Stepwise redesign of a nanobody against the chaperone NapD

The part of NapD that this nanobody covers is a strand-rich face with two characters: a largely greasy patch, and beside it a short polar loop and an arginine. NapD is a bacterial chaperone that helps mature the periplasmic nitrate reductase. The binder meets this face mostly with its long third loop, CDR3. Structures and outcomes alike were computed: every effect on binding described here comes from a structure prediction model, not a laboratory test.

Target, NapD: MNLCSMVLNARPAQAAAVRTRLEAIEGVEVHAVSDTGRLVLTLEHPDRTYYAETMMQMHNVAGVLSAALIYEFHDEQEVTQKEVSQ

Starting nanobody: EVQLVESGGGLVQPGGSLRLSCAASGRTLSDYVMAWFRQAPGQEREFVAGISRSGDKTLYADSVRGRFTNSRDNSKNTLYLQMNSLRAEDTAVYYCAASDFDELFPGMPSGLFDYWGQGTLVTVSS

The two are predicted to dock like this:
Amino acid sequence: MNLCSMVLNARPAQAAAVRTRLEAIEGVEVHAVSDTGRLVLTLEHPDRTYYAETMMQMHNVAGVLSAALIYEFHDEQEVTQKEVSQ
Amino acid sequence: EVQLVESGGGLVQPGGSLRLSCAASGRTLSDYVMAWFRQAPGQEREFVAGISRSGDKTLYADSVRGRFTNSRDNSKNTLYLQMNSLRAEDTAVYYCAASDFDELFPGMPSGLFDYWGQGTLVTVSS
């Protein structure tokens, strides 16, 4: 199982639309949105290829201005650190 | 912009109690998720307690659960941290912080809080 948490930025007026787009992505859950357009989400998925590709595509979601990794965790074999996406 | 000022720190013996206050001005506390962080010498800031915008949801670090109570009084625009059964390891500078996120969630890092007080020192020593 692969898990990360990310902070994405959007314009405040677009944050709700961006949340909807993000929540349509398999494995993504949005946990909080700020009044300034920040969104905190998790991406969790067992498929490493899907997980890695999805993480790399976060900044390409319509309305997303920037994306930054908060933390990353890989269950089972061992916890490994990954390089920061984007 | 909200401005935050902590008070109530001091020297206390182990097992004692203190109540910290965080007075807010400029904006109302109900616009924010509020939290207390603390920082001991040589350590990173750590989350102590958080409270939702409405005050109906609270979270605590495991090390303080059952001993500390986070609360707010919106009529005075003030956040409180009641600290009971204090231990030497509670010695730290305590900071009040505010975030404009709409939800309080576990593991909120300090970087998601935009507004900070200057801190108040709590020393627990016999």

In the starting model, binder F101 sat in the greasy patch against target A32, V33, S34, R38 and V40, with binder F105 nearby on A32 and V40. Binder D100 and D114 both formed salt bridges with target R38, and D100 also lay close to target D35, a like charge. Binder R53, in CDR2, paired with D35. Binder D102 hydrogen-bonded to the backbone of target V33, and L112 rested on target V7. Each step below was compared with the best design so far, called the reference.

The first step combined S99T and F105W, both in CDR3. S99 only brushed target R38, while F105 lay on A32 and V40. If S99T and F105W are made, the binder is predicted to bind the target better, so this pair became the reference. T99 still grazed R38, but W105 now covered H31 as well as A32 and V40. The larger aromatic surface probably helped, though the two mutations were not separated.

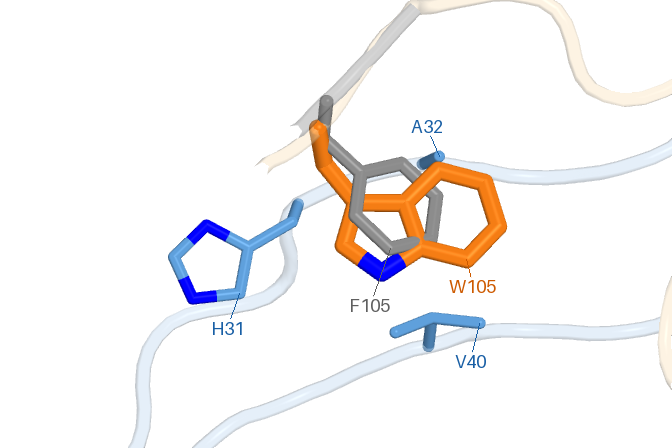
Close-up of F105W, with the old side chain in gray, the new one in orange and target residues H31, A32 and V40 in blue. Each close-up shows one of several predicted models, with close polar atoms joined by dashes; the text counts only contacts that most of the models share.

Next came L59F in CDR2 with W105Q in CDR3. L59 had no steady contact with the target; W105 was the tryptophan just described, on H31, A32 and V40. When you put L59F and W105Q into the binder, predicted affinity for the target falls sharply, and the reference stayed. The model did not settle on a reliable pose, so there are no new contacts to read. Glutamine is smaller and polar, a likely poor replacement for an aromatic ring here.

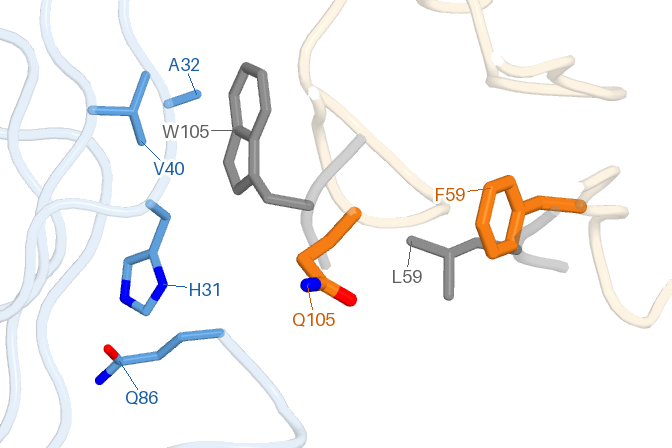
Close-up of W105Q and L59F near target residues H31, A32 and V40.

The third step paired F101T with G107N. F101 was the central greasy contact, touching target A32, V33, S34, R38 and V40, while G107 made no steady contact. Benchmarked against the reference, the F101T and G107N variant ranked far lower for predicted binding, and it was dropped. No dependable arrangement emerged. Threonine is much smaller than phenylalanine and would probably leave the patch poorly filled.

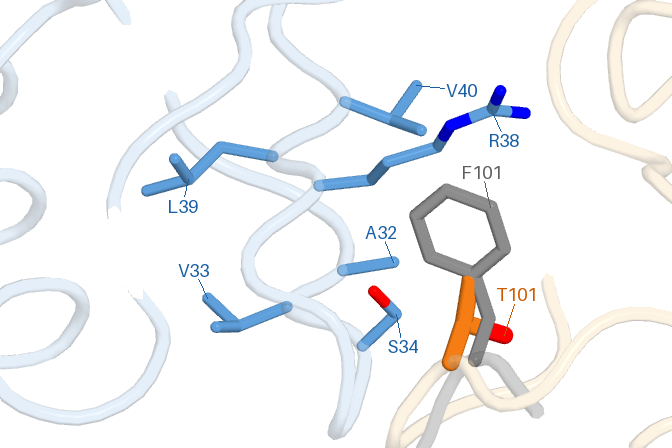
Close-up of F101T with target residues A32, V33, S34, R38, L39 and V40.

Step four joined D100Y to M108L. D100 shared a backbone-to-backbone hydrogen bond with target D35, packed on that residue despite the like charge, and formed a salt bridge with target R38. M108 had no steady contact. D100Y with M108L was evaluated for its effect on binding to the target, and the predicted call is strongly unfavorable; the reference was unchanged. The new contacts could not be placed with confidence. Tyrosine carries no negative charge to pair with R38, which may be much of the problem.

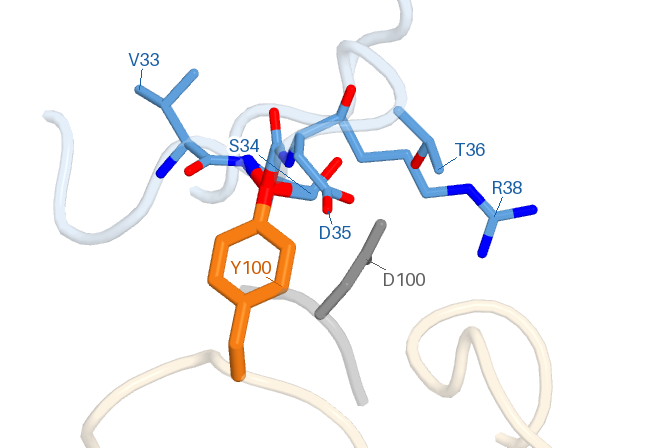
Close-up of D100Y with target residues V33, S34, D35, T36 and R38.

The fifth step brought together V33I in CDR1 and P109R and G111V in CDR3. P109 packed on target I70; the binder's own V33 and G111 had no steady contact. Note re V33I, P109R and G111V: together they are predicted to improve affinity for the target, and they were carried forward. R109 covered both I70 and Y71, while I33 and V111 still made no steady contact. Elsewhere, F101 gained L39, P106 gained H31 and L112 gained V40, though W105 lost A32. The longer arginine side chain plausibly accounts for the wider reach at 109, but credit belongs to the set.

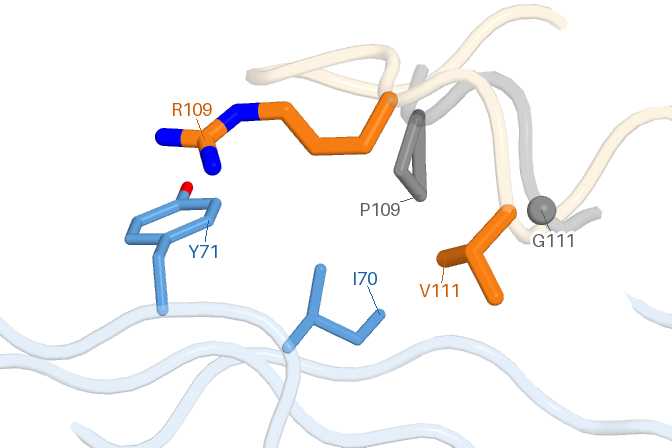
Close-up of P109R and G111V with target residues I70 and Y71.

F101E and P106Q followed. F101 now touched target A32, V33, S34, R38, L39 and V40, and P106 lay on H31. The binder bearing F101E and P106Q underperformed the reference by a wide margin in the prediction and was set aside. Its binding mode remained uncertain. A charged glutamate is probably ill suited to a patch made mostly of hydrophobic side chains, although the change at 106 may have contributed.

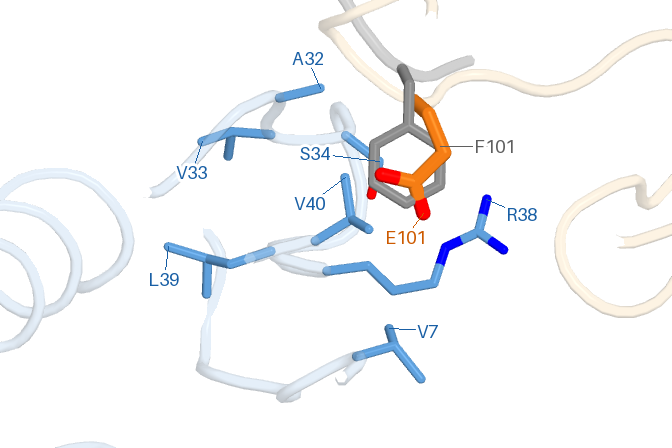
Close-up of F101E laid onto the earlier design's pose, with target residues V7, A32, V33, S34, R38, L39 and V40.

Step seven combined L29F in CDR1 with R109P, the latter restoring the original proline. L29 had no steady contact, and R109 packed on target I70 and Y71. If L29F and R109P are made, the binder is predicted to bind the target worse, so the reference held. P109 kept I70 but lost Y71, and F29 made no steady contact. W105 regained A32, while P106 lost H31 and L112 lost I70. The shorter reach of proline is a reasonable explanation, though L29F was never tested alone.

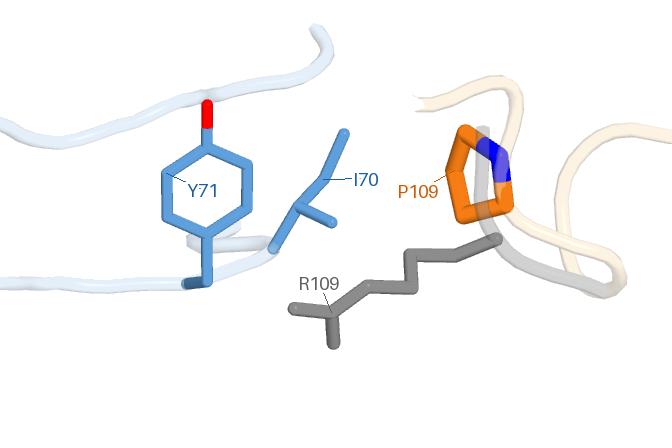
Close-up of R109P with target residues I70 and Y71.

In step eight, T99Y was made with F101Y. T99 only skimmed target R38, whereas F101 filled the greasy patch from A32 to V40. When you put T99Y and F101Y into the binder, predicted affinity for the target falls by a large amount, and neither was kept. The model gave no trustworthy interface. Tyrosine at 101 keeps the ring but adds a polar hydroxyl, which may be unwelcome there; the extra bulk at 99 is an equally open suspect.

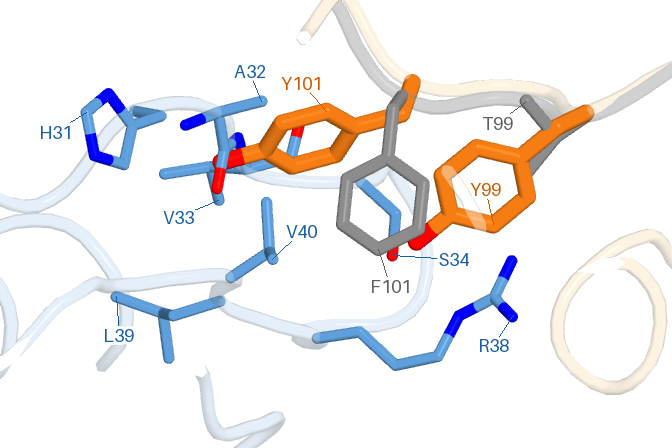
Close-up of F101Y and T99Y laid onto the earlier design's pose, with target residues H31, A32, V33, S34, R38, L39 and V40.

Step nine left F101 alone and made T99Y, P106E and G107M. T99 grazed target R38, P106 packed on H31, and G107 lightly touched Y71. Benchmarked against the reference, the T99Y, P106E and G107M variant ranked far lower for predicted binding, and the reference stayed. Again the pose was unreliable. All three side chains grew and one gained a charge, but nothing here shows which change did the damage.

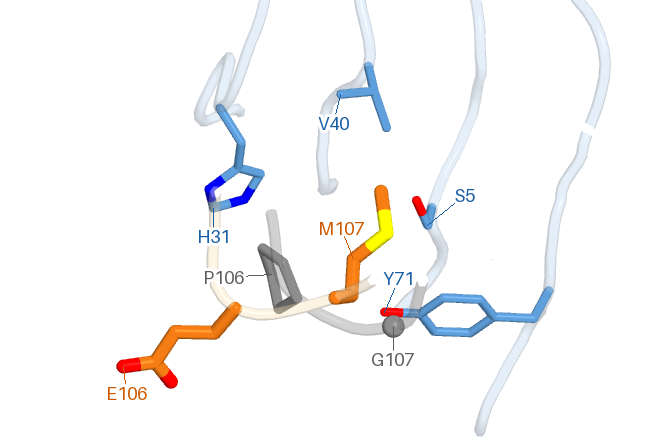
Close-up of G107M and P106E laid onto the earlier design's pose, with target residues S5, H31, V40 and Y71.

The tenth step paired F101Y with P106A. F101 still spanned A32, V33, S34, R38, L39 and V40, and P106 still lay on H31. F101Y with P106A was evaluated for its effect on binding to the target, and the predicted call is strongly unfavorable, leaving the reference in place. This time the contacts could be read: Y101 kept all its neighbors except L39, and A106 had no steady contact. D100 lost its side-chain hydrogen bond to the backbone of D35, and L112 lost V7 and I70, while V111 gained I70. The added hydroxyl at 101 and the smaller side chain at 106 may both have cost something.

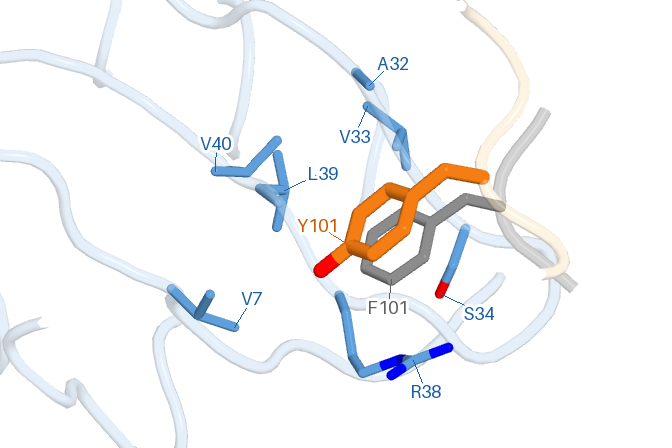
Close-up of F101Y with target residues V7, A32, V33, S34, R38, L39 and V40.

Step eleven made D100P, F101L and D114T together. D100 and D114 each had a salt bridge with target R38, D100 also contacted S34 and D35, and F101 held the greasy patch. Note re D100P, F101L and D114T: together they are predicted to weaken affinity for the target greatly, and they were not adopted. No firm pose was available. Removing both acids facing R38 probably hurt, but the loss of the aromatic ring cannot be separated from it.

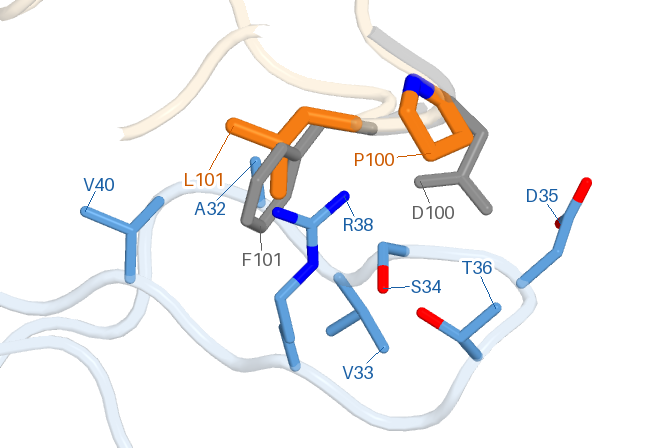
Close-up of F101L and D100P laid onto the earlier design's pose, with target residues A32, V33, S34, D35, T36, R38 and V40.

D102Y and S110E came next. D102 packed on target V33 and hydrogen-bonded to its backbone through both backbone and side chain; S110 made no steady contact. The binder bearing D102Y and S110E underperformed the reference in the prediction, so D102 and S110 stayed. Y102 kept the backbone-to-backbone bond, packed on V33, S34 and D35, and hydrogen-bonded to D35. E110 touched nothing steadily. D100 exchanged its contact with S34 and its side-chain bond to the D35 backbone for a hydrogen bond to T36, and E103 gained A32 and a salt bridge with target R19. These contacts do not explain the decline.

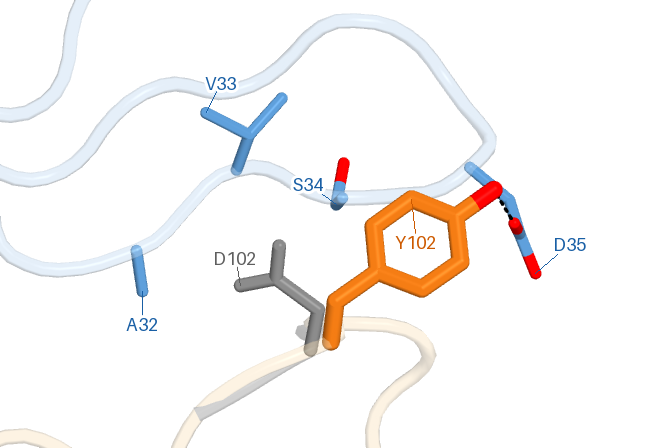
Close-up of D102Y with target residues A32, V33, S34 and D35.

The thirteenth step combined D100S, F101Y and G107L. D100 paired with target R38 and contacted S34 and D35, F101 filled the greasy patch, and G107 brushed Y71. If D100S, F101Y and G107L are made, the binder is predicted to bind the target far worse, and the reference did not move. The interface was not resolved with confidence. Serine cannot supply the charge that aspartate offers R38, a likely but not isolated cause.

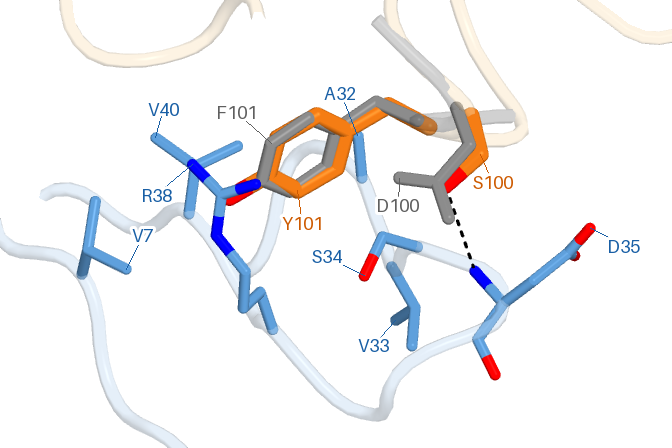
Close-up of F101Y and D100S with target residues V7, A32, V33, S34, D35, R38 and V40.

Step fourteen returned to position 102 with D102Q, alongside E103D. D102 had the same bonds and packing at target V33 as before, and E103 lightly touched H31 and A32. When you put D102Q and E103D into the binder, predicted affinity for the target rises, and the pair entered the reference. Q102 kept the backbone-to-backbone bond and the packing on V33 and added a hydrogen bond to D35. D103 touched the same residues as E103, and W105 regained A32. D100 shifted just as it had with D102Y. Glutamine may help by taking a negative charge away from D35 without tyrosine's bulk.

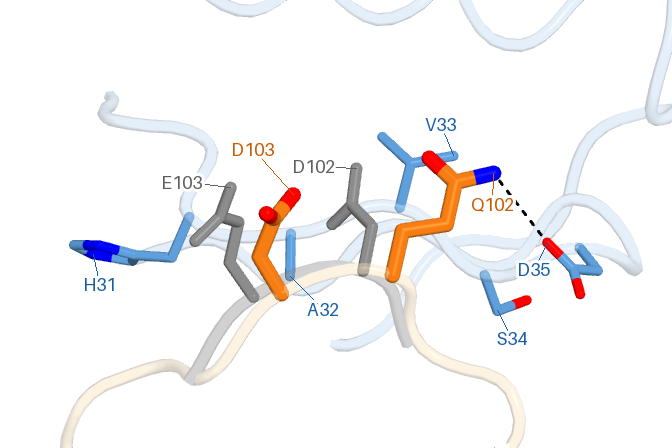
Close-up of D102Q and E103D with target residues H31, A32, V33, S34 and D35.

D100I, P106M and D114S were then tried together. D100 now hydrogen-bonded to target T36 as well as D35 and kept its salt bridge with R38, which D114 shared; P106 packed on H31. Benchmarked against the reference, the D100I, P106M and D114S variant ranked far lower for predicted binding and was rejected. No pose could be relied on. Two negative charges near R38 were lost at once, the probable main cost, with the effect of P106M unknown.

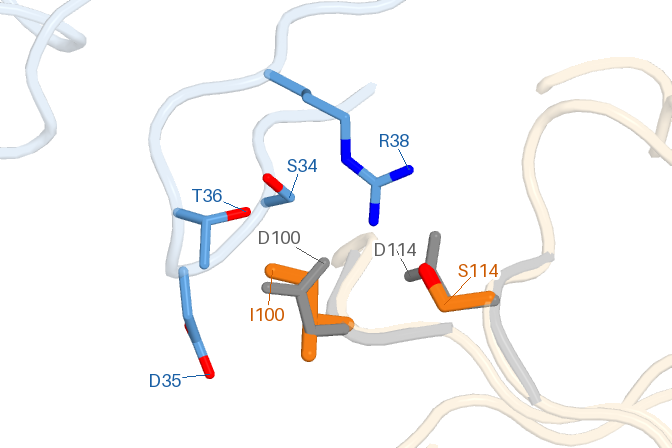
Close-up of D100I and D114S laid onto the earlier design's pose, with target residues S34, D35, T36 and R38.

Step sixteen made D31S in CDR1 with F101Y and D114L in CDR3. D31 lightly touched target D35, F101 filled the greasy patch, and D114 had its salt bridge with R38. D31S, F101Y and D114L were evaluated for their effect on binding to the target, and the predicted call is unfavorable; the reference stood. S31 still brushed D35, Y101 lost L39, and L114 only grazed R38. D100 lost its hydrogen bond to the T36 side chain, P106 lost H31 and L112 lost V7. Uncharged leucine cannot replace the salt bridge, which fits the decline without proving its source.

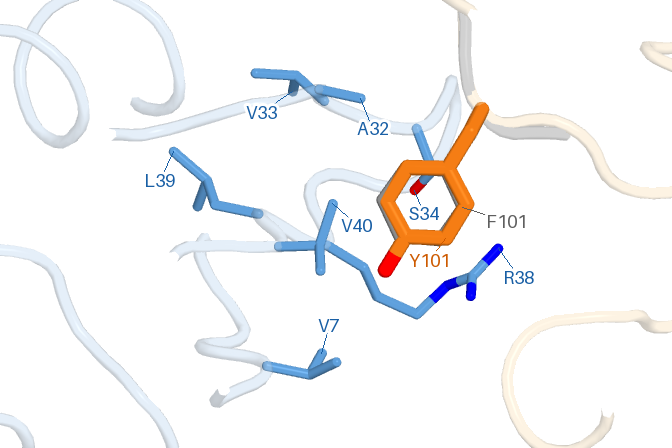
Close-up of F101Y with target residues V7, A32, V33, S34, R38, L39 and V40.

The overall best was therefore the design from step fourteen, carrying S99T, F105W, V33I, P109R, G111V, D102Q and E103D. It is predicted to bind far better than the starting nanobody.

Best design: EVQLVESGGGLVQPGGSLRLSCAASGRTLSDYIMAWFRQAPGQEREFVAGISRSGDKTLYADSVRGRFTNSRDNSKNTLYLQMNSLRAEDTAVYYCAATDFQDLWPGMRSVLFDYWGQGTLVTVSS

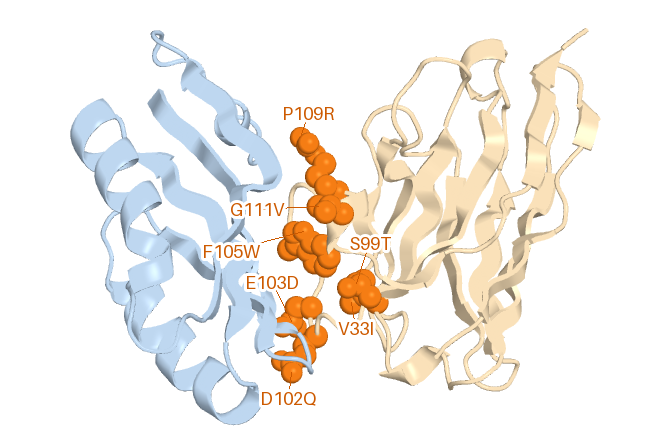
The whole final complex, with the target in pale blue, the binder in pale orange and the side chains that differ from the start as orange spheres.

The predictions favor a binder that answers both characters of this NapD face. At 101, the greasy patch around target A32, V33 and V40 appears to want phenylalanine: threonine, glutamate, leucine and tyrosine all appeared only in weaker variants, though always with other mutations. At 105, tryptophan is favored over phenylalanine, and glutamine is best avoided. Near target R38, aspartate should stay at 100 and 114, since every uncharged replacement came in a losing combination.

At 102, a compact, neutral glutamine beside target D35 is favored over aspartate or tyrosine, again with partner mutations in play. At 109, arginine over target I70 and Y71 is favored over proline. Proline at 106 is the safer choice, because glutamate, glutamine, alanine and methionine there all accompanied losses, and tyrosine at 99 is a risk for the same reason. Binder R53, paired with target D35, and L112, on the hydrophobic edge, were never varied, so their contacts suggest keeping them but do not prove their worth.